Researcher: The target is a TetR/AcrR family transcriptional regulator from Clostridium chauvoei.

Target sequence: MPKIIKNVRALILSKGKNLLIEKSYSEFNIRELAKLCDVSVGTIYNQFDTKEKLISSIFIDDWNKSLSKIENLNSTSLSLEKKLFSVYKEMNIFISTYISIFHDIFVSNKSHKKINHLDSLYKLVGEILYFEKEKGNITSQLSIEKLTYFTVNNLIVLCKDKTLSFEETYSLIKFN

Starting antibody, heavy and light chains, each numbered sequentially from its first residue: VH: EVQLVESGGGLVQPGGSLRLSCAASGFDFEYSANSWVRQAPGKGLEWVSVIRLNGEIDYADSVKGRFTISRHNSKNTLYLQMNSLRAEDTAVYYCARNRPGASVWGQGTTVTVSS VL: DIVMTQSPSFLSASVGDRVTITCRASQGIDDVVAWYQQKPGKAPKLLIYATKRLSSGVPSRFSGSGSGTEFTLTISSLQPEDFATYYCQQMYISTPDTFGQGTKLEIK

The predicted pose of the binder on its target:
């Protein structure tokens, strides 16, 4: 009698993430993942139609967890600088984890749907800046849209190039 | 000051339709999640629907397929289209800004579904 | 949907009493619980968010605690203006923002 495995999708995504990081896209093997999860290959394909769908789901699941951590900053009493530092840390971890894997997905699988999750990040940072301005912690005359654009793009640059520190980048944005 | 004003409530027959509006002033709907919450006479608060910052929409099971939430950012207005209304939909309907620590509620608009 | 079970449904107390209201979630929801006060004919008013953080202008006699599935609202010394109905709400991300059934707090 087959056992009902609670949260099997979450287990597959968690183990799949670790395997994908360890092996890269080209060496990622569904049979090996099934063994790591202690499930059949059929169980994995019941949850995910293809290897490409599984890998996309791992990426999306992990990014959504990072976005949730960023969204939860709104429940905290952290200063604006500390909130943006937390955003930067999540971005840096995610980018460093997935940059080579992301490149492999685009190069080797041309049928892969383009995934653009930057819109969600811009919206969450826009929310942070909007409410910090509502609280009086931002006196900049720039619109929230422009301030968000500038902030996020500079944090992206900081993830790729460490010439400036986060603290230097933050002070240059001139929120006040 | 930050304010939400609901309108569009009234008396409607079972099976009828009604559209609620919620106008925001003093803040922009664009930068927050926004929701409808209802309260039947003498009963507790019931979440109805949300439109999230990223545009994702959710409904309570009791209204799914009958109600539609929408947001018009340039008009700074949230809407609830209510179709196939039932007696159990009778309630005060509140519009709310869903922001931890900075939630805002309107005063409500009354919907009565009666023959 | 995450079910929030609130207890007691009704509480009778005197001015100066310490009052505790409990809310239990049907699954773990981190610390994303809010507490509201509602007086007759009025919209709900936020008291506590993120389990234990006081909303602006809320008196310090109100406090919140809890974790995982069990959360409490405490009023340390009840005042005449505190007689109202209280609701918990979970705001766990990517789920419906469901409410407890309410606790009506009345003067003894």

Every structure and every change in binding discussed here is computed by a model; none of it is measured.

First step: how does heavy R99→L + light I93→F change predicted binding, with the starting design as the baseline?

Modeller: It erodes predicted binding badly, so the baseline stays. Heavy R99, in CDR-H3, forms a salt bridge with target E127, hydrogen-bonds to target N74 and lies against N74 and F131, with target K83 an unfavourable like charge nearby. Light I93, in CDR-L3, rests against target S68 and E71. With both replaced, the model finds no placement it trusts, so there are no new contacts to read. The old ones don't show which substitution is to blame, or why the drop is so large.

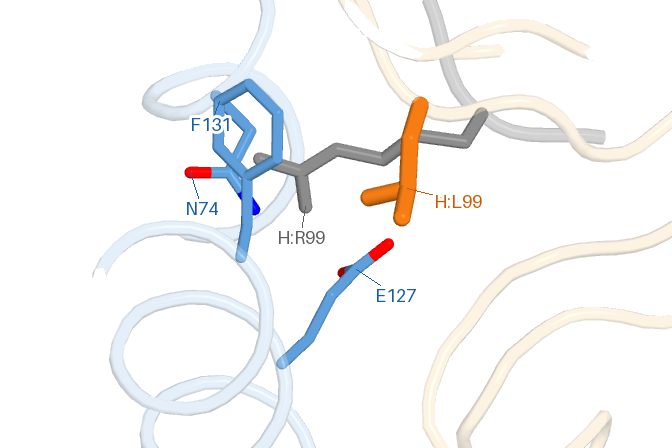
Heavy R99→L, old side chain in gray and new one in orange, with target residues N74, E127 and F131 in blue. Only one of the repeated predictions is pictured each time, with dashes for its possible hydrogen bonds; the discussion ignores those that don't recur across predictions.

Researcher: Is heavy L53→V + heavy R99→L a favourable change?

Modeller: Yes, favourable: predicted binding is better, and this pair becomes the baseline. In CDR-H2, V53 keeps all the contacts of L53, against target K123, L124 and E127. In CDR-H3, L99 gives up the salt bridge to E127 and the hydrogen bond to N74, but lies against E127 and F131 and no longer puts a positive charge near K83. Heavy N54 gains target S120, while a few contacts from heavy Y31, S32 and R97 disappear. A nonpolar side chain probably suits the aromatic F131, though the two substitutions aren't separated.

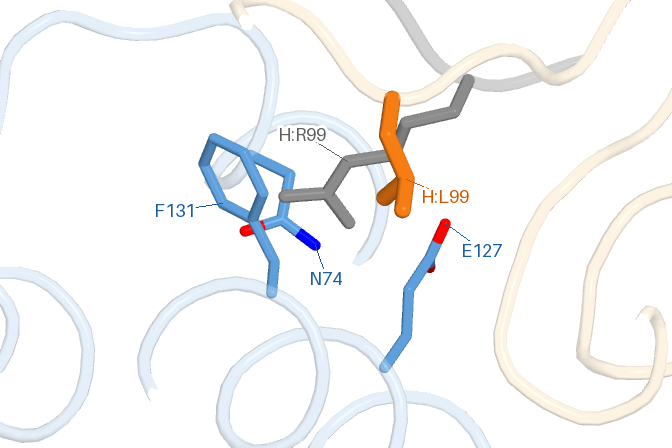
Heavy R99→L beside target residues N74, E127 and F131.

Researcher: Your verdict on light D31→E + light V32→F: a help, a hindrance or neither?

Modeller: A hindrance, and a large one by prediction; the baseline is unchanged. Both residues are in CDR-L1. D31 hydrogen-bonds to target S77, and V32 sits against target S75. The model can't dock the variant with any confidence. Phenylalanine is much bulkier than valine, so crowding near S75 is a plausible cause, but the pair leaves that open.

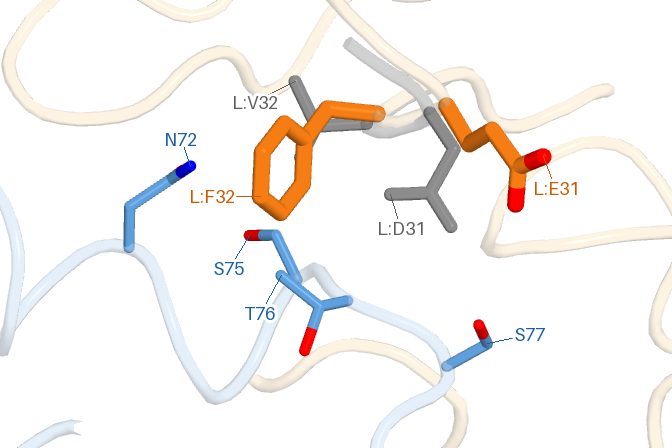
Light V32→F and D31→E, laid onto the earlier design's pose, near target residues N72, S75, T76 and S77.

Researcher: Does heavy Y31→H + heavy R97→Y bind more tightly or more loosely than the baseline?

Modeller: Far more loosely, according to the model, so neither substitution is kept. Y31, in CDR-H1, lies against target Y130 and I144. R97, in CDR-H3, forms a salt bridge with target E134. The variant has no reliable pose. Tyrosine carries no charge to pair with E134, which may be part of the cost.

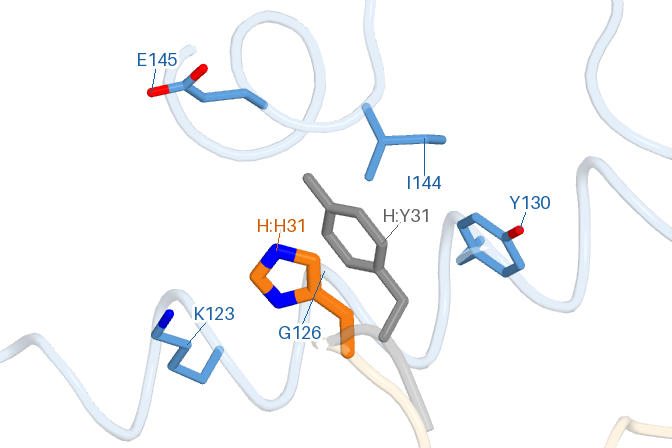
Heavy Y31→H, laid onto the earlier design's pose, with target residues K123, G126, Y130, I144 and E145.

Researcher: If the binder carried heavy Y31→N + light D31→S, would its binding get stronger?

Modeller: No, it is expected to weaken greatly, and the baseline stands. Heavy Y31 supplies the contact with target Y130 and I144; light D31 supplies the hydrogen bond to target S77. No dependable interface is predicted once both change. Asparagine is small and polar and has no aromatic ring to cover Y130 and I144, a likely loss, although the light-chain substitution could contribute.

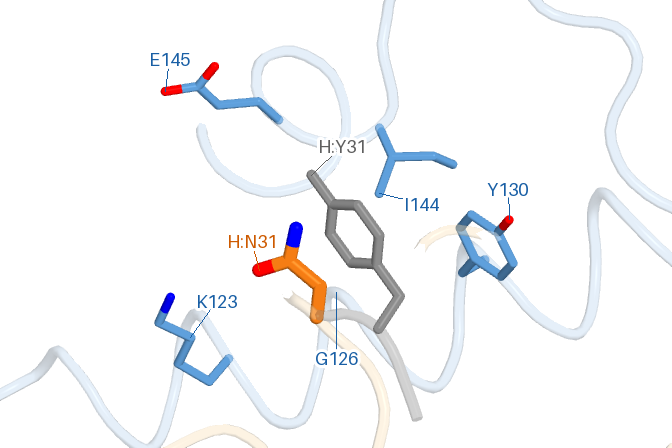
Heavy Y31→N, laid onto the earlier design's pose, with target residues K123, G126, Y130, I144 and E145.

Researcher: What does heavy F27→G + heavy V53→L do to binding?

Modeller: It sharply erodes predicted binding, so the baseline keeps F27 and V53. F27, in CDR-H1, only grazes target Y130 and E134. V53 lies against target K123, L124 and E127, and leucine made those same contacts in the starting design. The contacts therefore don't explain so large a fall. Glycine's missing side chain and added flexibility might matter, but that is a guess.

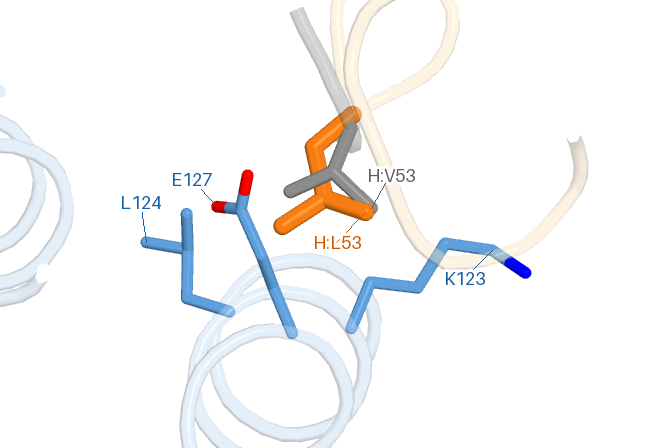
Heavy V53→L beside target residues K123, L124 and E127.

Researcher: Is heavy N54→F + light A50→I favourable for binding?

Modeller: No, strongly unfavourable in the predictions, and it is not carried forward. N54, in CDR-H2, sits against target S120 and K123. A50, in CDR-L2, sits against target S77. The modelled complex loses any convincing arrangement. Both replacements are larger and nonpolar beside largely polar neighbours, so a poor fit is plausible at either position.

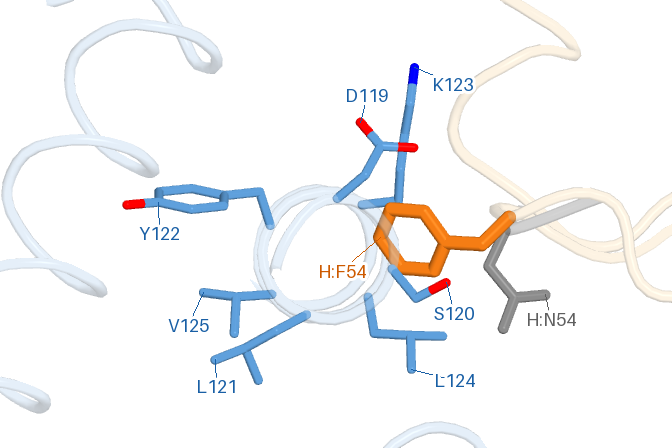
Heavy N54→F, laid onto the earlier design's pose, among target residues D119, S120, L121, Y122, K123, L124 and V125.

Researcher: Heavy Y31→F + heavy R52→K: a help, a hindrance or neither?

Modeller: A hindrance, with predicted binding much worse; the baseline holds. Y31 covers target Y130 and I144, and R52, in CDR-H2, forms a salt bridge with target E71. On paper both substitutions are mild: phenylalanine keeps the ring and loses only the hydroxyl, while lysine keeps the positive charge. Yet the model has no confident placement for the pair, and the contacts don't say why.

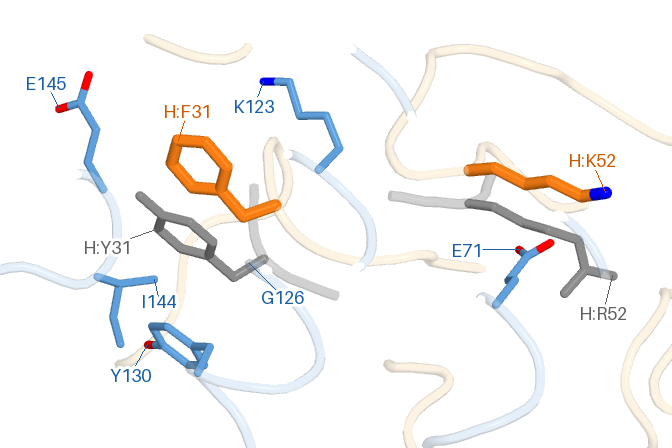
Heavy Y31→F and R52→K, laid onto the earlier design's pose, with target residues E71, K123, G126, Y130, I144 and E145.

Researcher: Would heavy V53→S + light I93→T bind more tightly or more loosely than the baseline?

Modeller: Much more loosely, by prediction, so the baseline doesn't move. V53 lies against target K123, L124 and E127; light I93 now lies against target S68 and N72. The variant yields no pose worth reading. Each substitution trades a nonpolar side chain for a smaller or more polar one, so lost hydrophobic contact is a reasonable suspicion, with the share of each unknown.

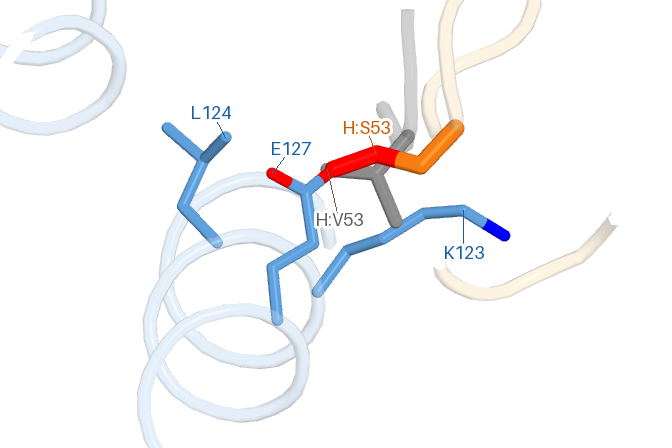
Heavy V53→S beside target residues K123, L124 and E127.

Researcher: Does binding get stronger with heavy Y31→L + heavy G101→L?

Modeller: No, the model expects it to weaken a great deal, and both substitutions are dropped. Y31 holds its place against target Y130 and I144. G101, in CDR-H3, only skims target F131. The variant's position on the target is left unresolved. Leucine is nonpolar but not aromatic, which may serve Y130 less well; added bulk at G101 is an equally open explanation.

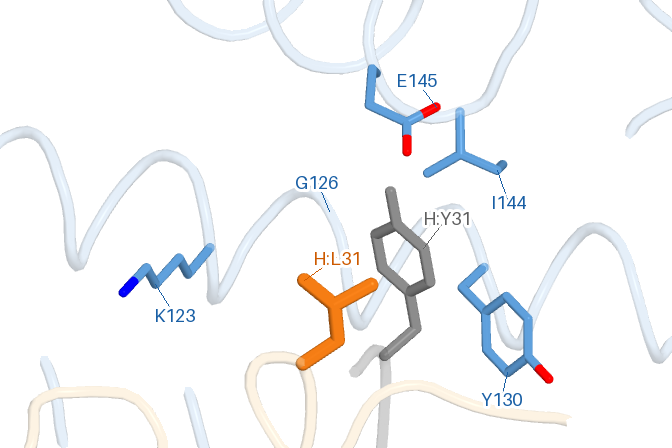
Heavy Y31→L with target residues K123, G126, Y130, I144 and E145.

Researcher: How does heavy E30→W + light M91→T affect binding?

Modeller: It greatly erodes predicted binding; the baseline remains. E30, in CDR-H1, forms a salt bridge with target K123, whereas light M91, in CDR-L3, has only a marginal contact with target S75. No credible pose comes out for the pair. Tryptophan can't replace the negative charge facing K123, which is a likely cost, though not an isolated one.

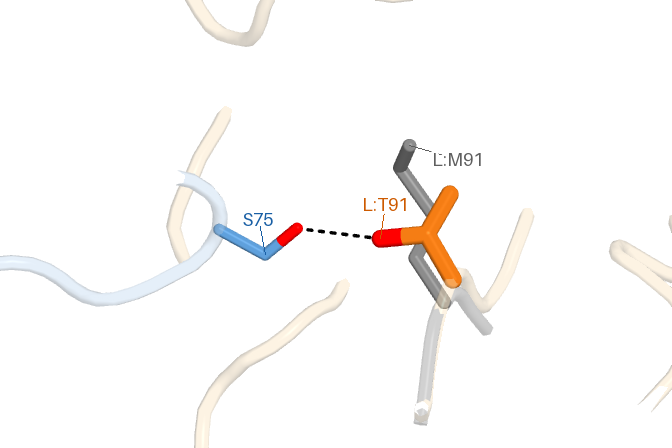
Light M91→T beside target residue S75.

Researcher: Is heavy L99→D + light I93→F a favourable substitution pair?

Modeller: No, it is predicted to be highly unfavourable, so L99 and I93 stay in the baseline. L99 lies against target E127 and F131, and I93 against target S68 and N72. The model can't settle the variant on the target. Aspartate would bring a negative charge close to E127, also negative, and that repulsion is a plausible reason.

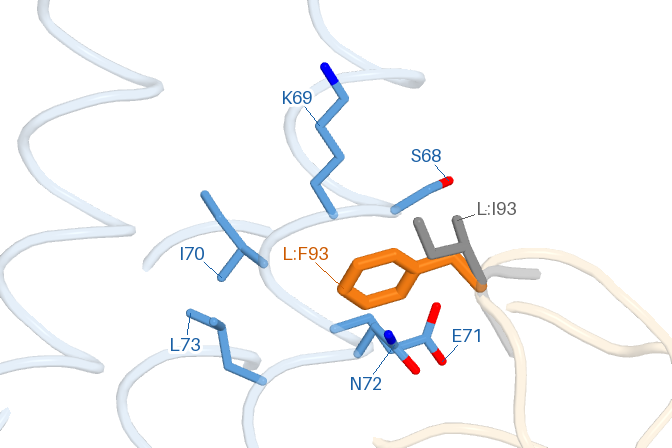
Light I93→F, laid onto the earlier design's pose, among target residues S68, K69, I70, E71, N72 and L73.

Researcher: Your verdict on heavy D28→E + light I93→F?

Modeller: A help: predicted binding improves, and the pair joins the baseline. In CDR-H1, the backbone of residue 28 keeps its hydrogen bond to target Y130, and glutamate keeps the negative charge. F93 touches S68 and N72, as I93 did. Elsewhere, heavy L99 reaches Y130, and light Y49, a framework residue, reaches F131. Heavy P100 moves from S75 to F131, and heavy A102 leaves F131. The larger aromatic F93 may cover more surface, but it also appeared in two steps that fared badly, so its partners seem to matter.

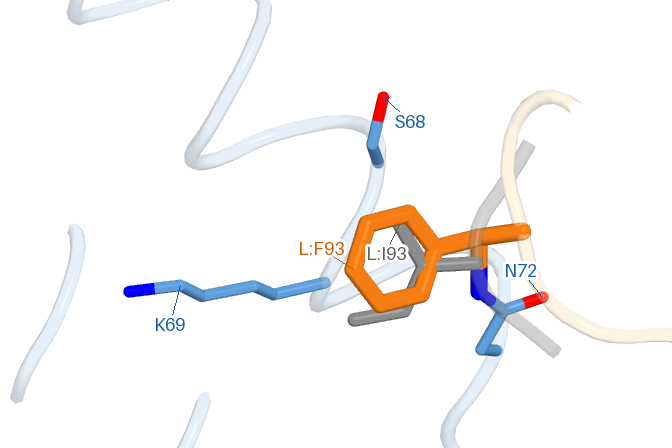
Light I93→F with target residues S68, K69 and N72.

Researcher: Does heavy P100→G + light M91→T bind more tightly or more loosely than the baseline?

Modeller: More tightly, the model predicts, and this becomes the baseline. In CDR-H3, G100 has only a faint contact with target N74 and F131, which P100 lay against. In CDR-L3, T91 hydrogen-bonds to target S75, where M91 had a marginal contact. Heavy E28 now also lies against Y130, heavy Y31 against G126 and light V32 against T76. Heavy L99 loses E127, and light R53 is no longer close to the like-charged K135. Threonine's polar hydroxyl probably suits S75 better than methionine does, though P100→G may share the credit.

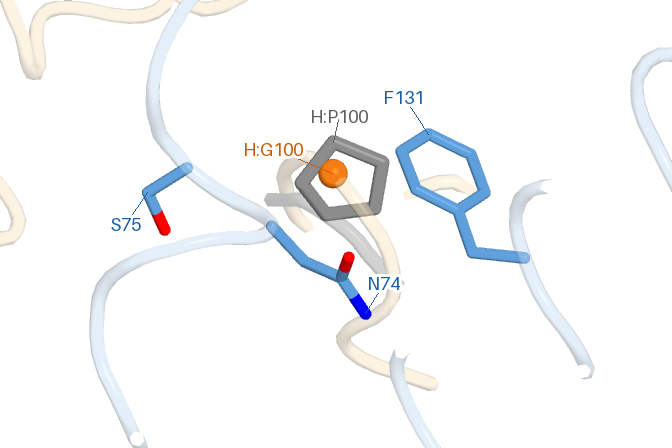
Heavy P100→G near target residues N74, S75 and F131.

Researcher: If this baseline carried light D31→E + light V32→F, would binding get stronger?

Modeller: No, it is predicted to weaken severely, as the same pair did on the earlier baseline. D31 still hydrogen-bonds to target S77, and V32 now lies against both S75 and T76. Again the model offers no trustworthy pose, and the baseline is kept. Phenylalanine's extra bulk remains the plausible problem, still not isolated.

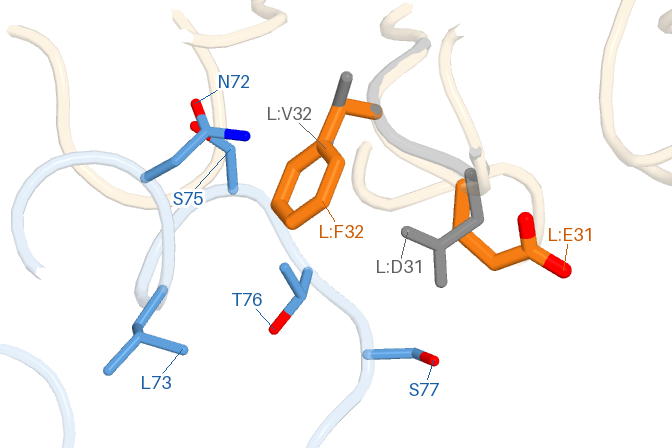
Light V32→F and D31→E, laid onto the earlier design's pose, near target residues N72, L73, S75, T76 and S77.

Researcher: And heavy N54→T + light D31→E?

Modeller: Neither better nor worse: predicted binding stays about the same, so the baseline is retained. T54 keeps target S120 and L124 but loses K123. E31 stays near S75 and S77 without the hydrogen bond to S77. Also gone are the hydrogen bond from heavy A33's backbone to E127, light V32's contact with T76 and light S94's hydrogen bond to S68. Those losses alone would lead one to expect a drop in predicted binding, so the contacts don't explain the tie.

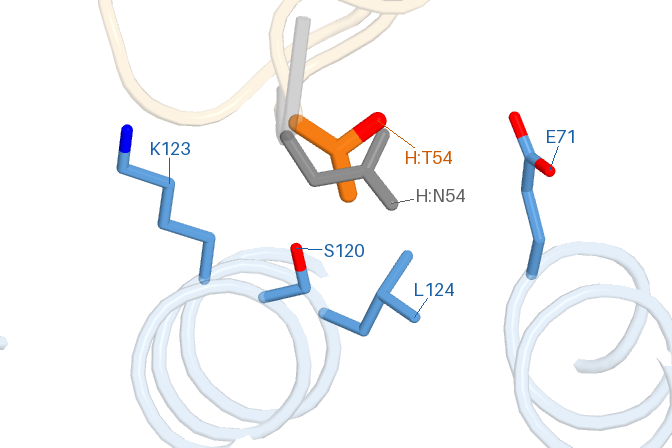
Heavy N54→T with target residues E71, S120, K123 and L124.

Researcher: Which design is the overall best?

Modeller: The baseline from the P100→G + M91→T step. It carries heavy D28→E, L53→V, R99→L and P100→G with light M91→T and I93→F. It is predicted to bind far better than the start, with moderate confidence in the interface.

Final design, heavy and light chains: VH: EVQLVESGGGLVQPGGSLRLSCAASGFEFEYSANSWVRQAPGKGLEWVSVIRVNGEIDYADSVKGRFTISRHNSKNTLYLQMNSLRAEDTAVYYCARNLGGASVWGQGTTVTVSS VL: DIVMTQSPSFLSASVGDRVTITCRASQGIDDVVAWYQQKPGKAPKLLIYATKRLSSGVPSRFSGSGSGTEFTLTISSLQPEDFATYYCQQTYFSTPDTFGQGTKLEIK

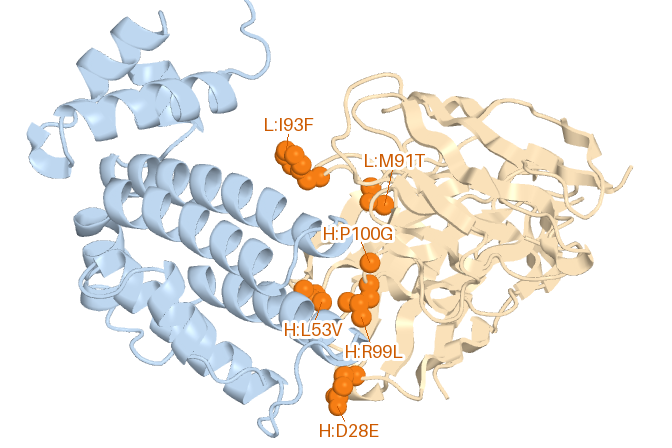
The whole final complex, target in pale blue and binder in pale orange, with side chains that differ from the start shown as orange spheres.

Researcher: So what does this target want from a binder?

Modeller: The predictions favor an aromatic tyrosine at heavy 31, against G126, Y130 and I144. Histidine, asparagine, phenylalanine and leucine all fare badly there, though always alongside another substitution.

They favor nonpolar side chains at heavy 53, against K123, L124 and E127, and at heavy 99, against Y130 and F131. Valine and leucine are the choices carried forward. Serine at 53 and aspartate at 99 each belong to a failing pair.

Charges should match: heavy R52 faces E71 and heavy R97 faces E134. Even R52→K sits in a failing pair, so arginine is the safer choice.

On the light chain, the predictions favor phenylalanine at 93, against S68, K69 and N72, and threonine at 91, bonding to S75. Keep valine at 32: both attempts at phenylalanine fail, each with D31→E, which is tolerated when paired with heavy N54→T instead. That points to bulk at 32 as the thing to avoid, without proving it.